# Mutating a minibinder against an alphaproteobacterial thioesterase

The target was a thioesterase from Alphaproteobacteria.

Target sequence: MSAYQREILVRFAHCDPGGIVFYPRYFEMINGIVEDWFEDAVGVSFSGMLFHRNLATPTVHFDVDFVARSAMGERLTFFLTVERMGTSSFDLRHVGTCHGEERLRCAQTLLFTDAKAMKSLPIPDDLRPRMERYLTGG

Starting binder, the first template: MRRRRLRNAELEFTLDGLEVEARLNDDGSITLEVRRENGRPFEIRITFRPPFGFDEDVFEALEEVARIVARAR

Structure prediction before any mutation:
Amino acid sequence: MSAYQREILVRFAHCDPGGIVFYPRYFEMINGIVEDWFEDAVGVSFSGMLFHRNLATPTVHFDVDFVARSAMGERLTFFLTVERMGTSSFDLRHVGTCHGEERLRCAQTLLFTDAKAMKSLPIPDDLRPRMERYLTGG
Amino acid sequence: MRRRRLRNAELEFTLDGLEVEARLNDDGSITLEVRRENGRPFEIRITFRPPFGFDEDVFEALEEVARIVARAR
Repeated sequence: MSAYQREILVRFAHCDPGGIVFYPRYFEMINGIVEDWFEDAVGVSFSGMLFHRNLATPTVHFDVDFVARSAMGERLTFFLTVERMGTSSFDLRHVGTCHGEERLRCAQTLLFTDAKAMKSLPIPDDLRPRMERYLTGG
Repeated sequence: MRRRRLRNAELEFTLDGLEVEARLNDDGSITLEVRRENGRPFEIRITFRPPFGFDEDVFEALEEVARIVARAR
């Protein structure tokens, strides 16, 4: 079992005037990492889900713990694991580190829905086993 | 709607078609509950650990968080 990993360079655009990450930008980083995880690990791009399969994965809950600041020029390593797989929903855990130090922790609950009606749908049978490869505690 | 300090326990505001309720919880965390007509509601809880501090312009930052999460697919 392994975590999905991505490195993000903290850029000028992520930061306040003091060169520290403006915390809403972490949500943009996490959104992008989830998209990357689906494409790289689960085997379906967000555009493929939305436009070819009529699927969306809206977030219904975030719980974010901002542990320490990150500065312009630092490289953050994010780790993504699956903590729970339900019928339609799944829980992700994100940890952002730099030099081995935690900078943030995040628990995120997402739901598979029909992209048009936004009605909940079961996690697709072809996607579930690929997502389960990242399930922790199992 | 007008901006208010989060130390007032509960704020309500509307931005770009989102209805947002922000609360300062007893443990110092902040909860956003976000509703919109054409999307699923969602909730965000944010905790800041020392020495990570919260800017006095917290309202603008919370608005940005709500927008970012609401626009994700």

All structures and binding effects described here were computed, not measured.

## V65W

V65W in the binder, compared with the template, produced far looser predicted binding. This helix valine had rested against target Y23, P24 and F27. Tryptophan also reached target F62, V64 and F66, but binder R40 and E43 lost hydrogen bonds to the target backbone. The bulky ring probably displaced the binder.

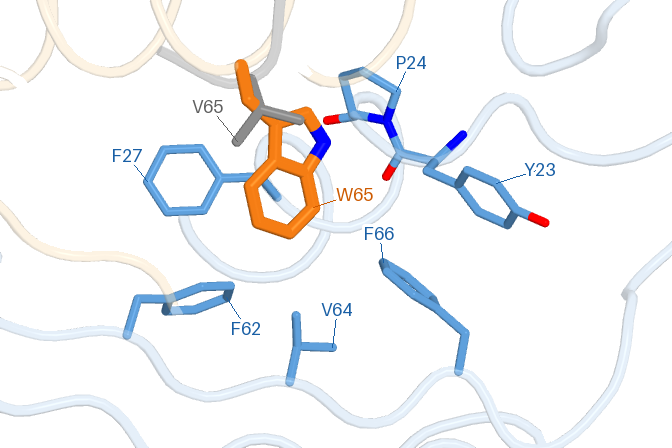
V65W, with the old side chain gray, the new one orange, and target Y23, P24, F27, F62, V64 and F66 blue. Throughout, dashed lines are the polar contacts of just the one model drawn; the description keeps to bonds found in a majority of the models.

## F48V, R49K and I68E

With F48V, R49K and I68E, predicted binding worsened. The smaller strand residue V48 lost target Y23, and loop residue K49 lacked arginine's bonds to target D65 and F66. In the helix, E68 traded nonpolar packing for a salt bridge to target R25, close to the like-charged target E28.

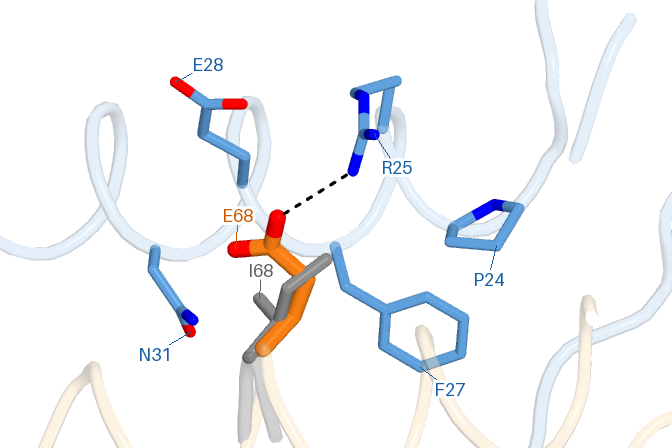
I68E beside target P24, R25, F27, E28 and N31.

## E43D, V69F and A72E

As for E43D, V69F and A72E, the binder ended up binding worse in the model. Binder D43 lost the backbone hydrogen bonds to target V60 and F62. In the helix, F69 added contact with target T59, while E72 only grazed the target. Disrupted strand pairing was a plausible cause.

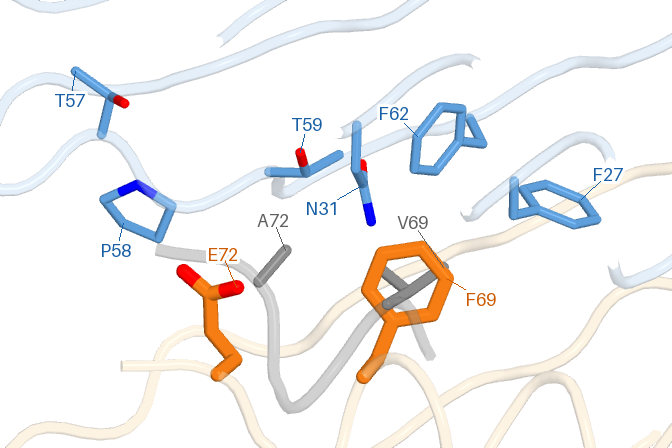
V69F and A72E beside target F27, N31, T57, P58, T59 and F62.

## F42M, R49Y and R73W

In silico, F42M, R49Y and R73W left affinity about the same. Binder Y49 exchanged the salt bridge with target D65 for a hydrogen bond to target R105. Strand residue M42 added target T59 and F62, and terminal W73 traded a backbone bond to target T57 for packing against P58. Gains and losses may have cancelled.

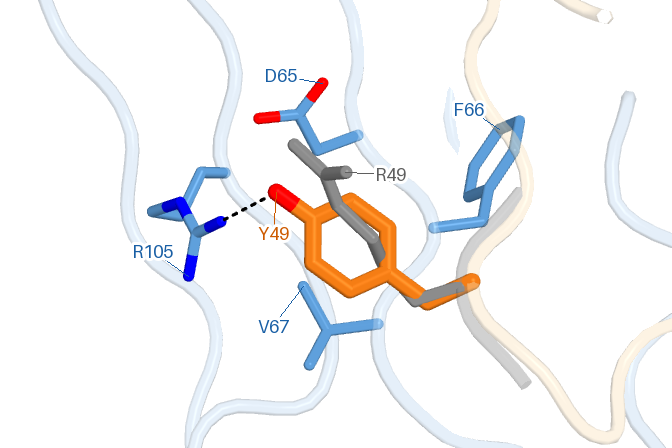
R49Y beside target D65, F66, V67 and R105.

## A61L

The A61L mutant was classified as affinity-neutral by prediction. This helix position still touched target Y23 and P24 but left F22, and binder F52 lost target A68 and R69. The extra nonpolar bulk apparently offered nothing.

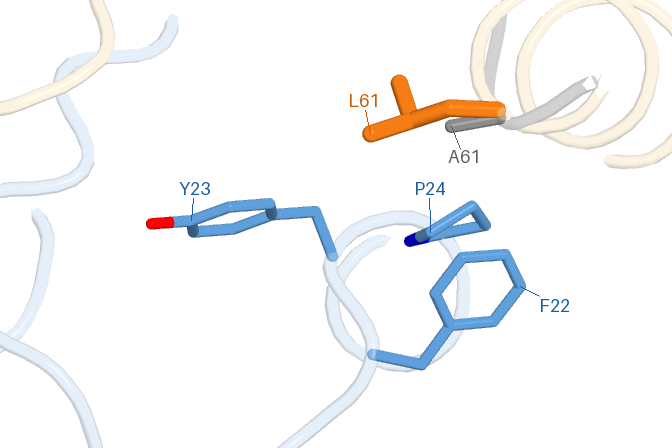
A61L beside target F22, Y23 and P24.

## G53D, E64Y and V65I

The predicted effect of G53D, E64Y and V65I on binding, judged against the template, was neutral. Helix residue Y64 gave up the salt bridge to target R25 but reached target F22, perhaps in compensation. Binder I65 kept valine's partners, and loop position 53 made no lasting contact either way.

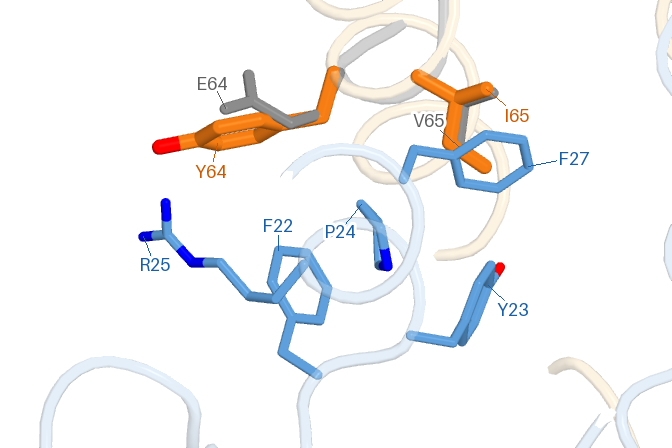
E64Y and V65I beside target F22, Y23, P24, R25 and F27.

## F42W and R49I

F42W and R49I produced looser modelled binding than the template. Binder W42 hydrogen-bonded to the backbone of target T59 but no longer covered V60. Binder I49 lost the salt bridge to target D65 and, unlike tyrosine, offered no polar group in its place. Either mutation could have been responsible.

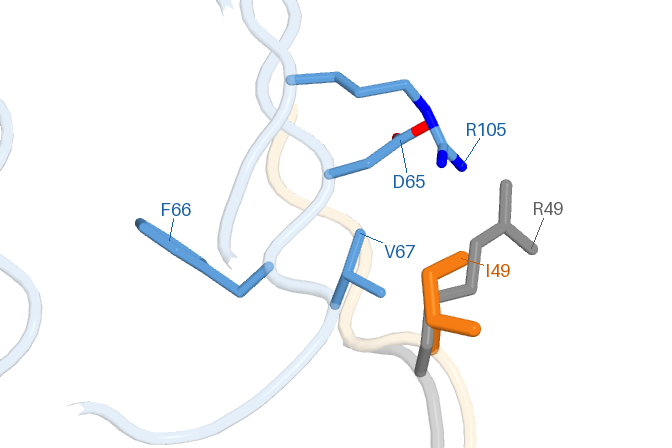
R49I beside target D65, F66, V67 and R105.

## P41R

With P41R, predicted binding held. Proline and arginine alike only brushed target V60, suggesting that this loop position contributed little.

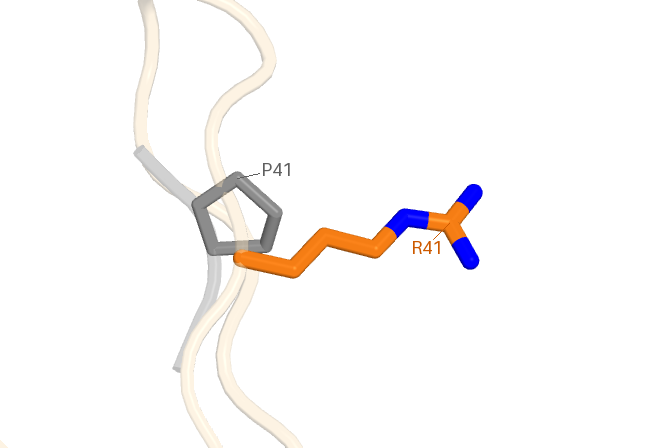
P41R, with no target residue near enough to draw.

## R73S

As for R73S, the binder was predicted to bind about as well as before. Its last residue lost a backbone hydrogen bond to target T57 and settled against target P58, so the arginine seemed dispensable. The starting design remained the template.

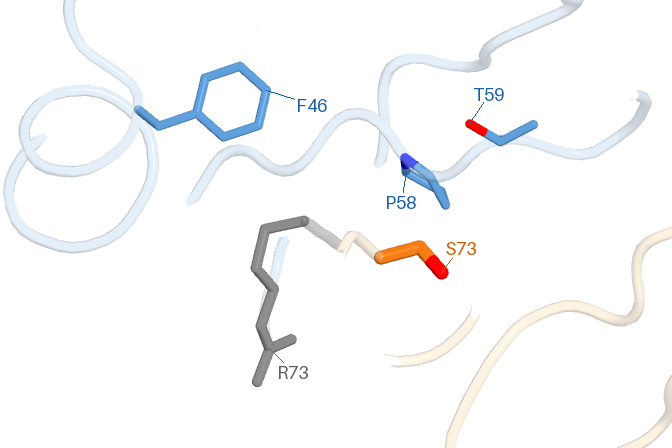
R73S beside target F46, P58 and T59.

## T47R

In silico, T47R raised affinity for the target. This strand position kept its backbone hydrogen bonds to target V64 and F66 and lost its packing against D65, so the contacts did not explain the gain. A positive charge may have suited the nearby target acids D63 and D65. This design became the template.

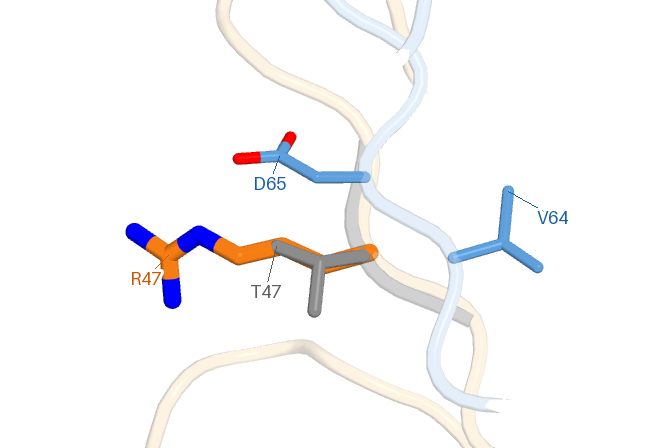
T47R beside target V64 and D65.

## F52V and V69A

The mutant carrying F52V and V69A was predicted to be affinity-reducing. The ring of binder loop residue F52 had lain across target F66, V67, A68 and R69, whereas valine made no stable contact. Binder A69 lost target F27 and scarcely reached F62. Both mutations removed nonpolar surface, the likely cost.

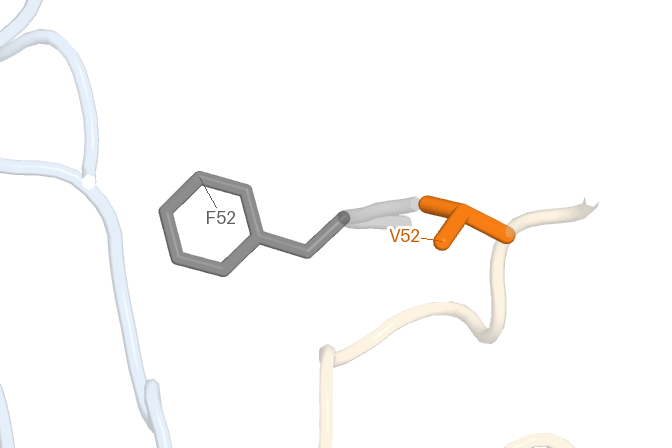
F52V, with the old binder laid onto the new pose and no target residue near enough to draw.

## P41R, E43S and R73N

The computed effect of P41R, E43S and R73N on binding was neutral. Binder S43 preserved the strand pairing and a hydrogen bond to target H61, N73 bonded to the backbone of target T59, and R41 found no steady partner. The template stayed unchanged.

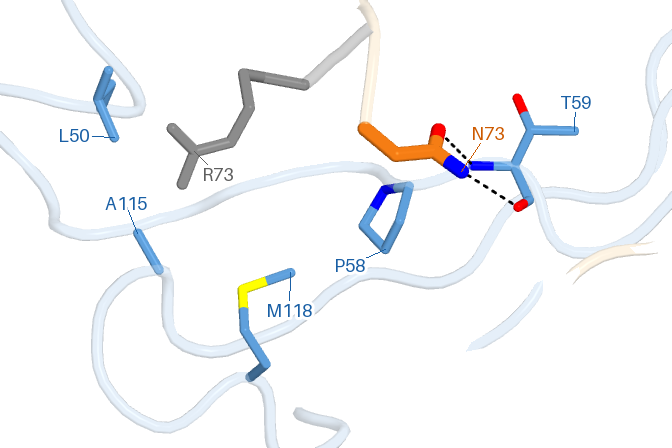
R73N beside target L50, P58, T59, A115 and M118.

## V65I

V65I alone produced predicted binding equivalent to the template's. Isoleucine stayed against target P24 and F27, although it lost Y23 and binder R49 and F52 shed contacts. Like valine, it branches at the beta carbon, which may explain why it was tolerated.

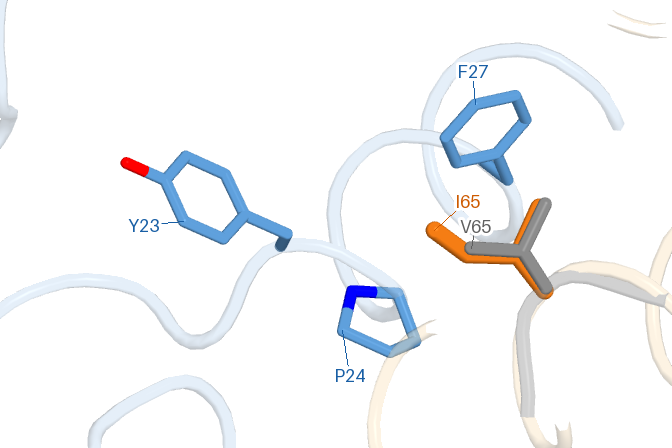
V65I beside target Y23, P24 and F27.

## I44L, F48W and E64L

With I44L, F48W and E64L, modelled binding worsened. Strand residue L44 lost target F27, while W48 kept phenylalanine's partners. Binder L64 reached target F22 but lost the salt bridge to R25. An earlier design had tolerated losing that bridge, which cast some suspicion on the strand mutations.

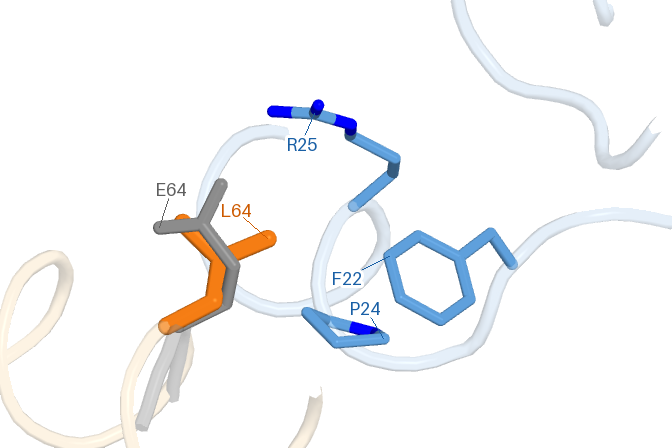
E64L beside target F22, P24 and R25.

## V65L

As for V65L, the binder ended up with far worse predicted binding. Leucine lost target Y23, and binder I46 came away from target F27. Isoleucine had also lost Y23 without penalty, so shape was the likelier cause: leucine branches farther from the backbone and may have disturbed neighbouring packing.

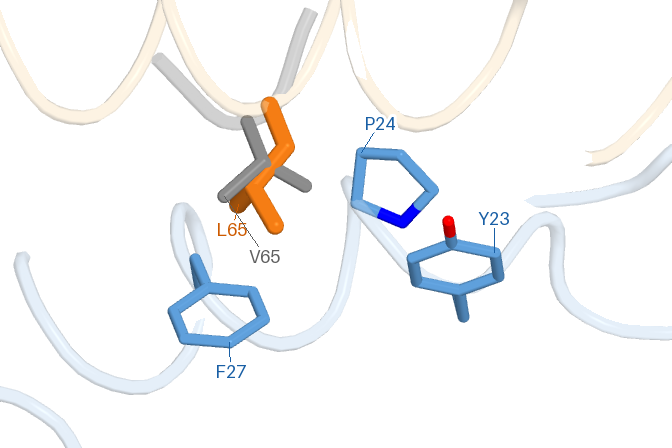
V65L beside target Y23, P24 and F27.

## A61G and R73N

In silico, A61G and R73N together raised affinity. Glycine only skimmed target F22, Y23 and P24, where alanine had packed, but target Y23 now hydrogen-bonded to the backbone of binder V58 and L62. Binder N73 bonded to the target backbone at T59 instead of T57. R73N had appeared in a neutral design, hinting that room made by glycine mattered, though neither mutation was tested alone. Both entered the template.

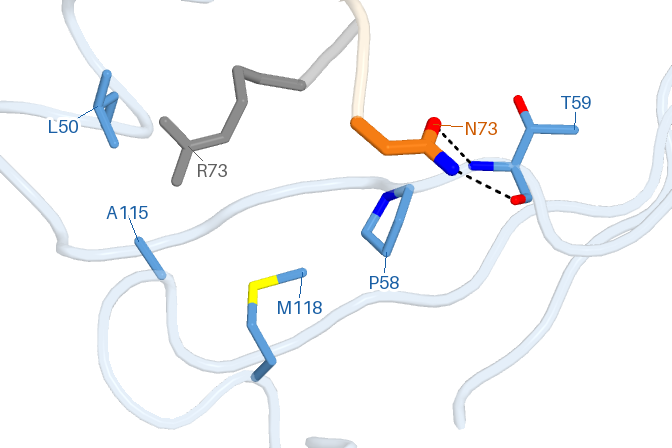
R73N beside target L50, P58, T59, A115 and M118.

## E43S, I46M and D55P

The mutant combining E43S, I46M and D55P was classified as affinity-enhancing by prediction. On the strand, flexible M46 kept target F27 and F66 and added Y23. Loop position 55, previously without a stable partner, also met Y23, while binder S43 preserved the strand pairing. Fuller burial of the target tyrosine plausibly helped, but no mutation could be credited alone. All three were carried forward.

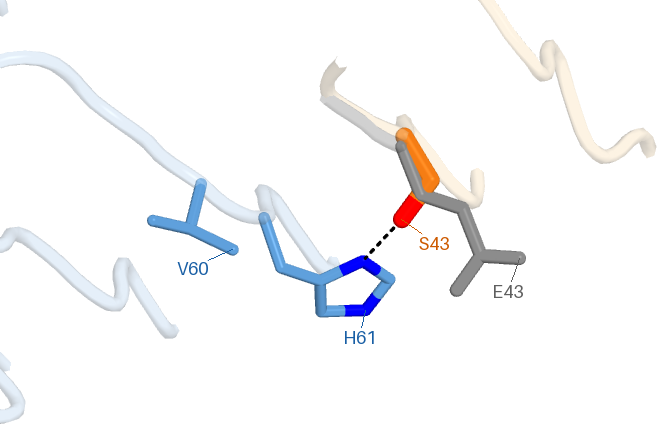
E43S beside target V60 and H61.

## R5V

The predicted effect of R5V on binding, judged against the new template, was neutral. Neither residue at this binder loop position steadily touched the target, and the mutation was not kept.

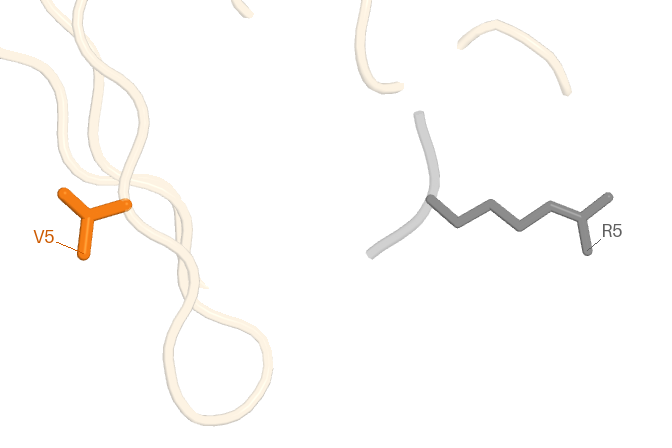
R5V, with the old binder laid onto the new pose and no target residue near enough to draw.

## F48H

F48H produced looser predicted binding than the template. Histidine still touched target Y23 and F66, but binder R47 lost its salt bridge to target D63, and binder P51 left target A68. The smaller, more polar ring probably suited this aromatic patch less well.

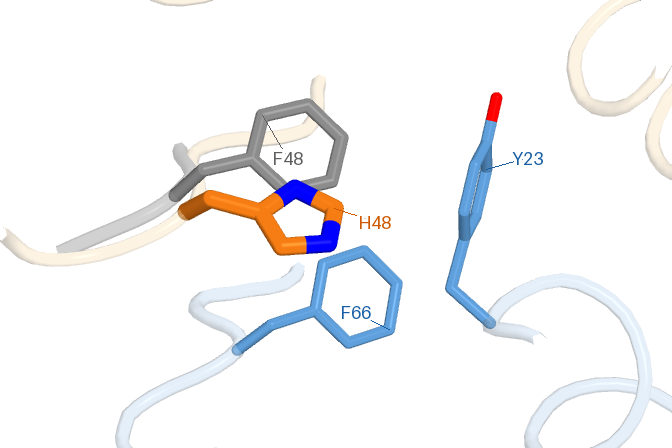
F48H beside target Y23 and F66.

## The final design

The best design carried E43S, I46M, T47R, D55P, A61G and R73N. It was predicted to bind far better than the start, and its interface was modelled with confidence.

Final sequence: MRRRRLRNAELEFTLDGLEVEARLNDDGSITLEVRRENGRPFSIRMRFRPPFGFPEDVFEGLEEVARIVARAN

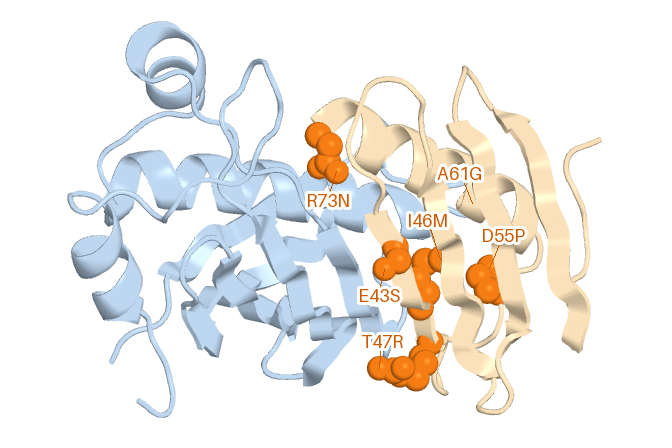
The final complex, with the target pale blue, the binder pale orange, and side chains differing from the start as orange spheres.

## What this target wanted from a binder

The predictions favored a binder strand paired with target V60, F62, V64 and F66 through the backbone of positions 43, 45, 47 and 49. Serine sufficed at 43. Arginine suited 47 and 49, which ultimately formed salt bridges to target D65, with R47 also reaching D63.

Nonpolar binder residues I44, M46, F48, F52, V65, I68 and V69 covered the patch around target Y23, F27, F62 and F66. Position 65 favored valine or isoleucine, and 48 favored phenylalanine. The best design also had glycine at 61 and proline at 55 near target Y23, whereas binder positions 5, 41 and 73 appeared permissive.

The clearest mutations to avoid were V65W, V65L and F48H. Combined mutations also argued, less directly, against breaking the strand pairing, shrinking binder F52 and V69, or placing an acid at binder position 68 beside target E28.